How can an antibody grip a surface where oily side chains lie among charges and exposed loop backbone? It must cover the hydrophobic parts without leaving polar groups stranded. That was the problem posed by this helix-turn-helix domain protein from Hyphomicrobiales.

The target sequence: MAGATLHLCVVPKRMLTASEAAHHCGRPLKRFRIECPVTPIAFENGDRRWDIRDLDDWLDSLKDGVDSSDADDIVARLG

The starting antibody Fv: VH: QVQLVQSGAEVKKPGASVKVSCKAFGYSFRWYYLHWVRQAPGQGLEWVGWISPRRGDTNYAQKFQGRVTMTRDTSISTAYMELSRLRSDDTAVYYCARLNSFFFALEIWGQGTMVTVSS VL: DIQMTQSPSSVSASVGDRVTIACRASESIQEWLNWYQQRPGKAPQLLIYAASSLQSGVPSRFSGSGSGTDFTLTINSLQPEDFATYYCQQGLRTSWTFGGGTKLEIK

Every structure and binding outcome here was predicted by computation, not measured. HC and LC mark the antibody's heavy and light chains, each numbered sequentially; residues without a chain label belong to the target. Each variant was made from the best design so far, the working design.

## Variant 1

HC Leu99Asp + Phe103Ile was predicted to bind far worse. The original residues had only grazed Thr39 and Arg33, respectively, yet the variant could not be placed reliably. Such light contacts did not explain the loss; the mutations may have disturbed the shape of their loop, CDR-H3.

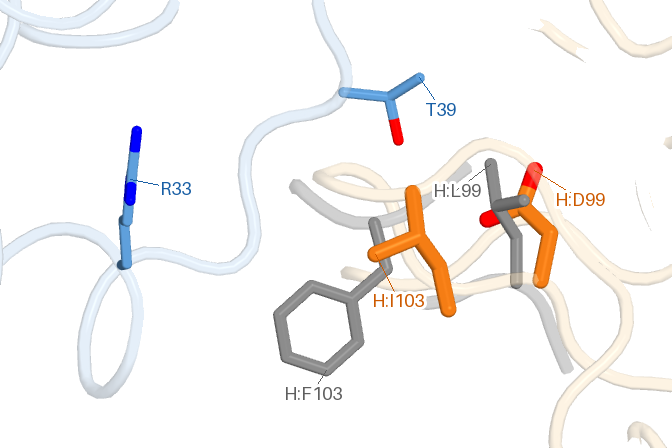
HC Leu99Asp + Phe103Ile beside Arg33 and Thr39, with old side chains gray, new ones orange and target residues blue. Dashes in these pictures mark polar contacts in a single prediction; the text counts only contacts that most of the models share.

## Variant 2

HC Ser28Tyr + Phe102Trp + Phe104Val was computed to be strongly unfavorable. HC Phe102 had nestled among Ala18, Leu29, Phe32, Arg33 and Trp50, HC Phe104 had rested against Pro40 and Arg48, and HC Ser28 had brushed Asp67. No dependable complex emerged. Enlarging one ring and removing the other plausibly spoiled the fit.

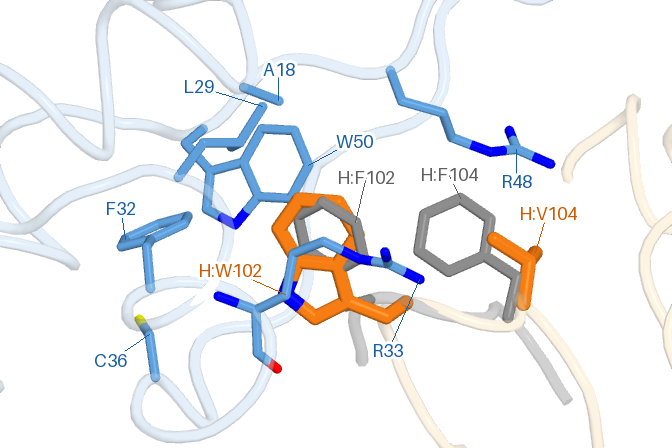
HC Phe102Trp + Phe104Val with Ala18, Leu29, Phe32, Arg33, Arg48 and Trp50.

## Variant 3

HC Arg54His + LC Arg93Lys was less likely to bind, by the model. HC Arg54 had formed salt bridges with Asp54 and Asp57, and LC Arg93 had hydrogen-bonded to the Glu44 backbone. The new arrangement was uncertain, but histidine, shorter and mostly neutral, probably served those acids poorly.

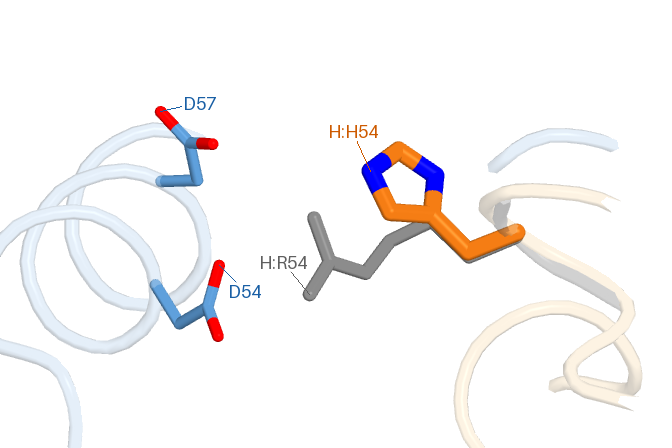
HC Arg54His near Asp54 and Asp57, with the variant laid onto the earlier pose.

## Variant 4

LC Gln30Leu + Gly91Met was predicted to bind better and became the working design. LC Met91 kept the backbone hydrogen bond to Arg48, while LC Leu30 skimmed Gly46 as well as Asn45. Nearby, LC Trp32 gained a hydrogen bond to the Gly46 backbone and LC Arg93 settled against Edge residue Glu44, although LC Leu92 lost its packing against Gly46. The benefit may therefore have come from repositioning neighbors.

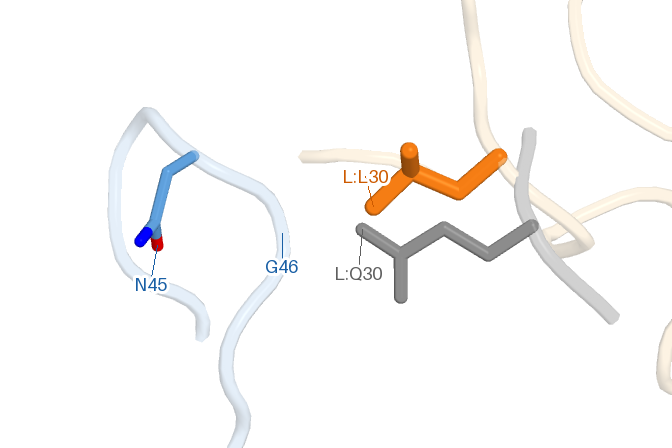
LC Gln30Leu beside Asn45 and Gly46.

## Variant 5

HC Arg30Leu + HC Asn100Gln + LC Leu92Phe was computed to be favorable and was carried forward. HC Gln100 hydrogen-bonded to the Arg33 backbone, where the shorter asparagine had made no lasting contact. LC Phe92 traded a backbone bond to Arg48 for packing against Asn45 and Gly46, and HC Trp31 reached Ser61. Together, these gains apparently outweighed losing HC Arg30's salt bridge to Asp67 and LC Trp32's bond to Gly46.

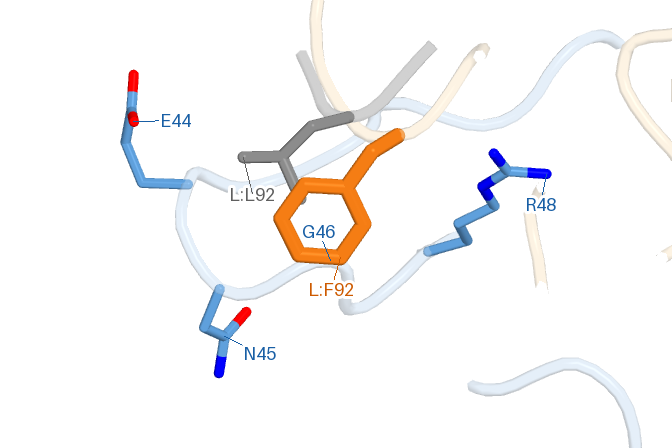
LC Leu92Phe with Glu44, Asn45, Gly46 and Arg48.

## Variant 6

HC Leu99His + LC Trp32Tyr was predicted to be harmless but no better, and was not kept. HC His99 grazed Thr39, as leucine had. LC Tyr32 still lay against Arg48 and added packing and a hydrogen bond at Gly46. LC Phe92 gained a backbone bond to Arg48, but HC Gln100 lost its bond to Arg33, so the changes perhaps canceled.

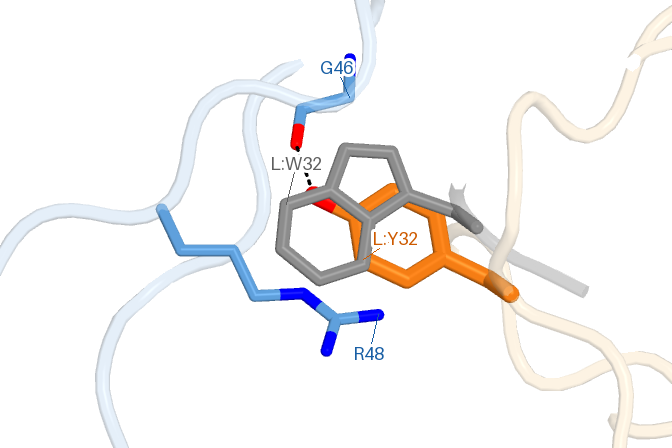
LC Trp32Tyr beside Gly46 and Arg48.

## Variant 7

HC Ser101Phe + LC Phe92Ser made binding far less likely, by the model. HC Ser101 had fitted against Pro37 and Thr39, hydrogen-bonding to the proline's backbone and to the threonine. Phenylalanine brought bulk and no hydroxyl, while the LC mutation removed the ring covering Asn45 and Gly46. Either could explain why no convincing complex appeared.

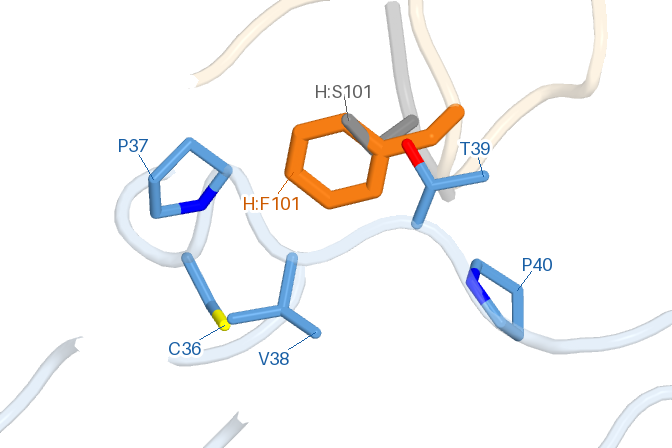
HC Ser101Phe along the target stretch from Cys36 to Pro40.

## Variant 8

HC Trp31Tyr + Arg55Tyr was predicted to be very harmful. HC Trp31 had spread across Pro37, Val38, Asp57, Trp58 and Ser61, and HC Arg55 had paired with Asp54. The variant found no clear placement, possibly because tyrosine supplied neither tryptophan's breadth nor arginine's charge.

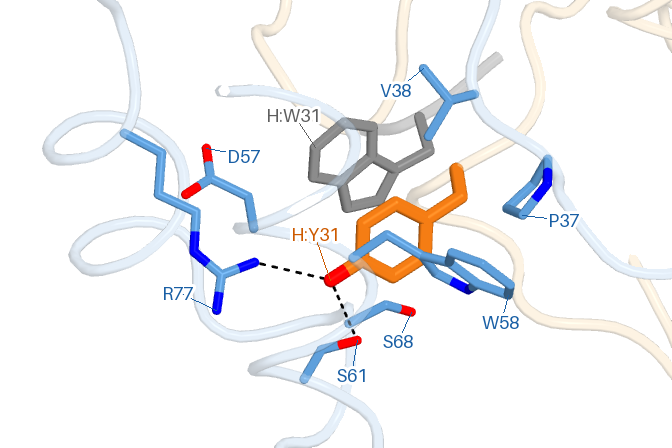
HC Trp31Tyr with Pro37, Val38, Asp57, Trp58 and Ser61.

## Variant 9

LC Met91Asp + Phe92Leu was predicted to bind worse. LC Asp91 kept the backbone bond to Arg48 and added a salt bridge, but LC Leu92 only brushed the loop that phenylalanine had covered. The antibody shifted: HC Phe104 reached Ala42, while HC Trp31 left Ser61, and HC Gln100 and HC Ser101 lost their bonds to the target backbone. An attractive charge pair seemingly could not repay those losses.

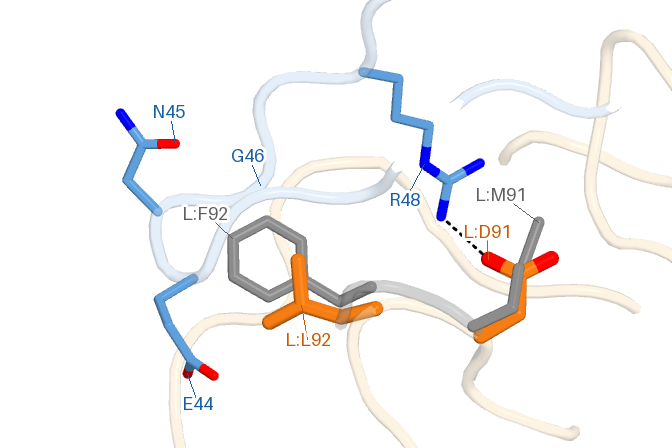
LC Met91Asp + Phe92Leu with Glu44, Asn45, Gly46 and Arg48.

## Variant 10

HC Arg54Lys + Phe104Glu was computed to be roughly neutral, so the working design stood. HC Lys54 held Asp57 but gave up Asp54. HC Glu104 replaced packing against Thr39, Pro40 and Arg48 with a salt bridge to Arg48. HC Phe103 also gained packing against Arg33, and LC Phe92 a backbone bond to Arg48. Here, charge pairing may have substituted for a ring.

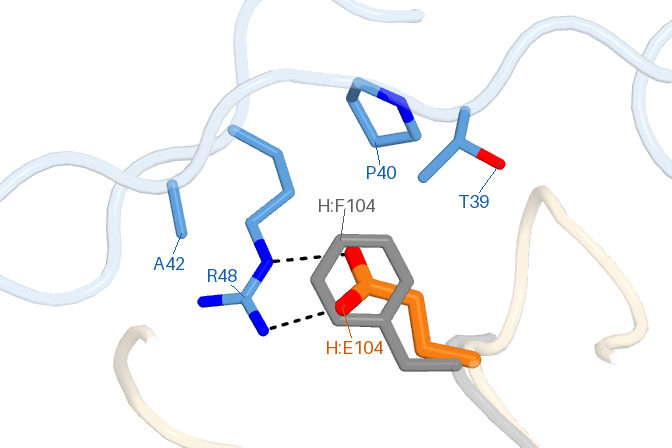
HC Phe104Glu with Thr39, Pro40, Ala42 and Arg48.

## Variant 11

With HC Phe102Asn + Phe104Pro, predicted binding was far worse. Polar asparagine replaced the ring in the hydrophobic patch around Phe32 and Trp50, and proline, which constrains the backbone, replaced the ring beside Pro40 and Arg48. No trustworthy arrangement remained, probably through lost packing, a distorted loop or both.

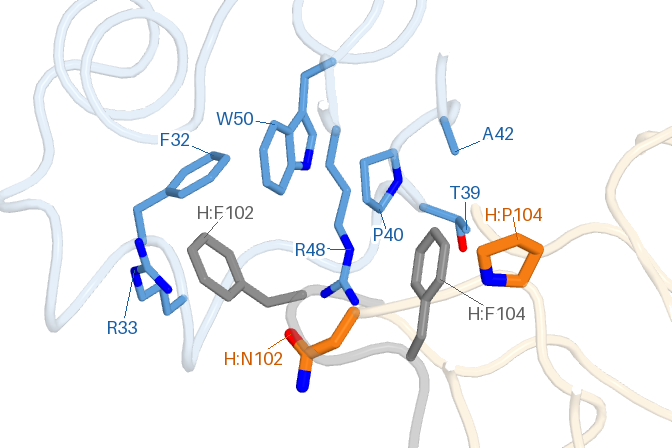
HC Phe102Asn + Phe104Pro with Phe32, Arg33, Pro40, Arg48 and Trp50.

## Variant 12

HC Ser101Leu + LC Arg93Tyr was computed to be highly unfavorable. It removed both the hydroxyl beside Pro37 and Thr39 and the charge that paired with Glu44, and the binding geometry became uncertain. As in variant 7, a bulky replacement for HC Ser101 accompanied a large loss, suggesting a tight space, though neither variant isolated that mutation.

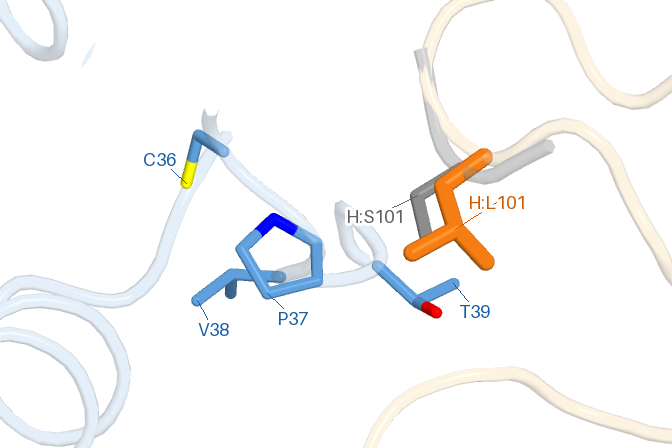
HC Ser101Leu beside Cys36, Pro37, Val38 and Thr39.

## Variant 13

HC Gln100Tyr + LC Leu33Phe was predicted to be helpful, and both mutations entered the working design. HC Tyr100 kept the bond to the Arg33 backbone and added packing against Arg77, whose flat charged group suits an aromatic partner. HC Val2 now touched Asp73, and HC Ser28 hydrogen-bonded to Asp70. This wider footprint probably explained the gain. LC position 33 made no steady contact before or after, but could have acted indirectly.

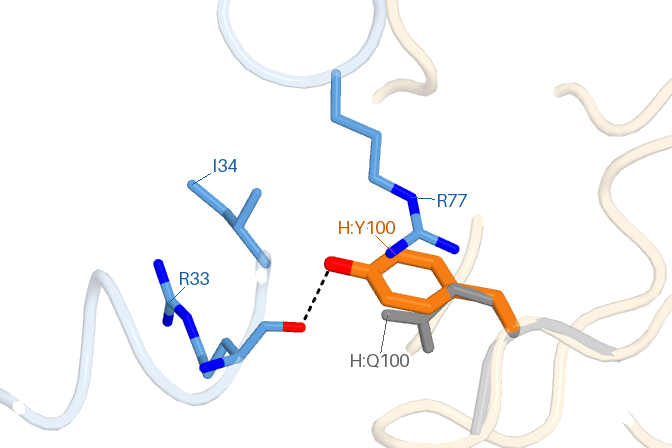
HC Gln100Tyr with Arg33, Ile34 and Arg77, with the old binder laid onto the new pose.

## Variant 14

By the model, HC Arg55Gln + LC Leu30Phe was far less likely to bind. LC Phe30 lay against Asn45 and Gly46, where leucine had made only glancing contact, but neutral HC Gln55 lost the salt bridge to Asp54. The antibody shifted, and HC Val2 and HC Ser28 let go of Asp73 and Asp70. That salt bridge may have helped orient the heavy chain.

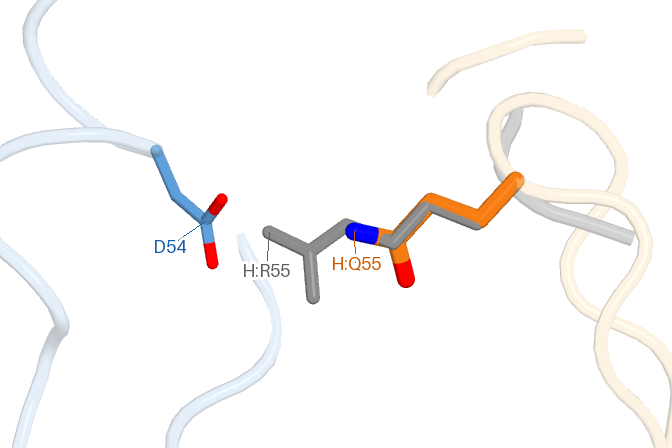
HC Arg55Gln beside the target's Asp54.

## Variant 15

HC Ser28Ala + Ser52Asn + Phe102Tyr was predicted to bind about equally well and was not adopted. HC Tyr102 retained the phenylalanine's contacts except Leu29, HC Ala28 touched Asp70 without hydrogen bonds, and HC position 52 still had no lasting contact. HC Val2 lost Asp73, while HC Tyr100 and HC Glu107 lost Arg77, suggesting that these outer contacts were dispensable or their loss was offset.

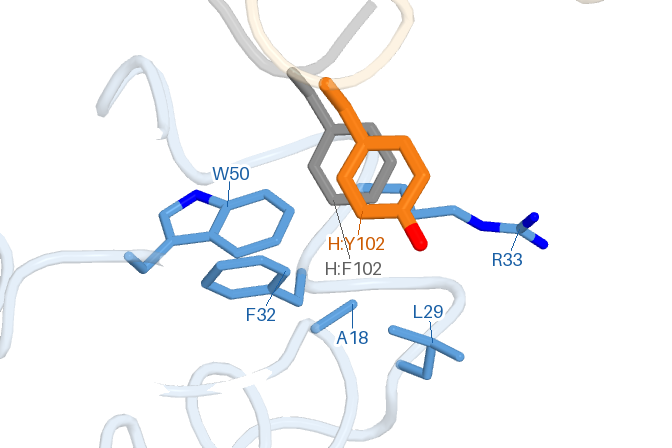
HC Phe102Tyr with Ala18, Leu29, Phe32, Arg33 and Trp50.

## What the predictions favored

The best design was variant 13, predicted to bind far better than the start. It carried HC Arg30Leu + Asn100Tyr and LC Gln30Leu + Leu33Phe + Gly91Met + Leu92Phe.

Its sequence: VH: QVQLVQSGAEVKKPGASVKVSCKAFGYSFLWYYLHWVRQAPGQGLEWVGWISPRRGDTNYAQKFQGRVTMTRDTSISTAYMELSRLRSDDTAVYYCARLYSFFFALEIWGQGTMVTVSS VL: DIQMTQSPSSVSASVGDRVTIACRASESILEWFNWYQQRPGKAPQLLIYAASSLQSGVPSRFSGSGSGTDFTLTINSLQPEDFATYYCQQMFRTSWTFGGGTKLEIK

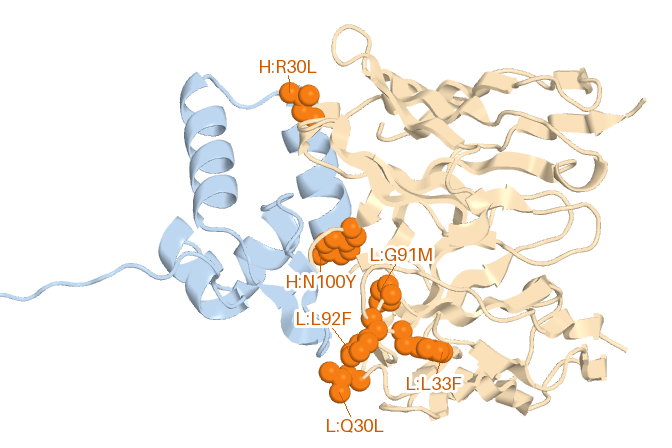
The final complex, with the target pale blue, the binder pale orange and side chains differing from the start as orange spheres.

Because mutations always came together, preferences at single positions remained inferences. The predictions favored an aromatic core: broad HC Trp31 over Pro37, Val38 and Trp58, and phenylalanine or tyrosine at HC 102 against Phe32 and Trp50, with small, hydrogen-bonding HC Ser101 alongside. Around that core, they favored positive charges at HC 54 and HC 55 facing Asp54 and Asp57, and LC Arg93 facing Glu44. HC 104 accepted phenylalanine or glutamate beside Arg48, and gains accompanied HC Tyr100 near Arg33 and Arg77, and LC Met91 and LC Phe92 along the Gly46 loop.

The changes to avoid, by the same predictions, were bulk at HC 101, tryptophan or asparagine at HC 102, aspartate at HC 99, loss of the positive charges, and any new contact bought by disturbing the rest of the interface.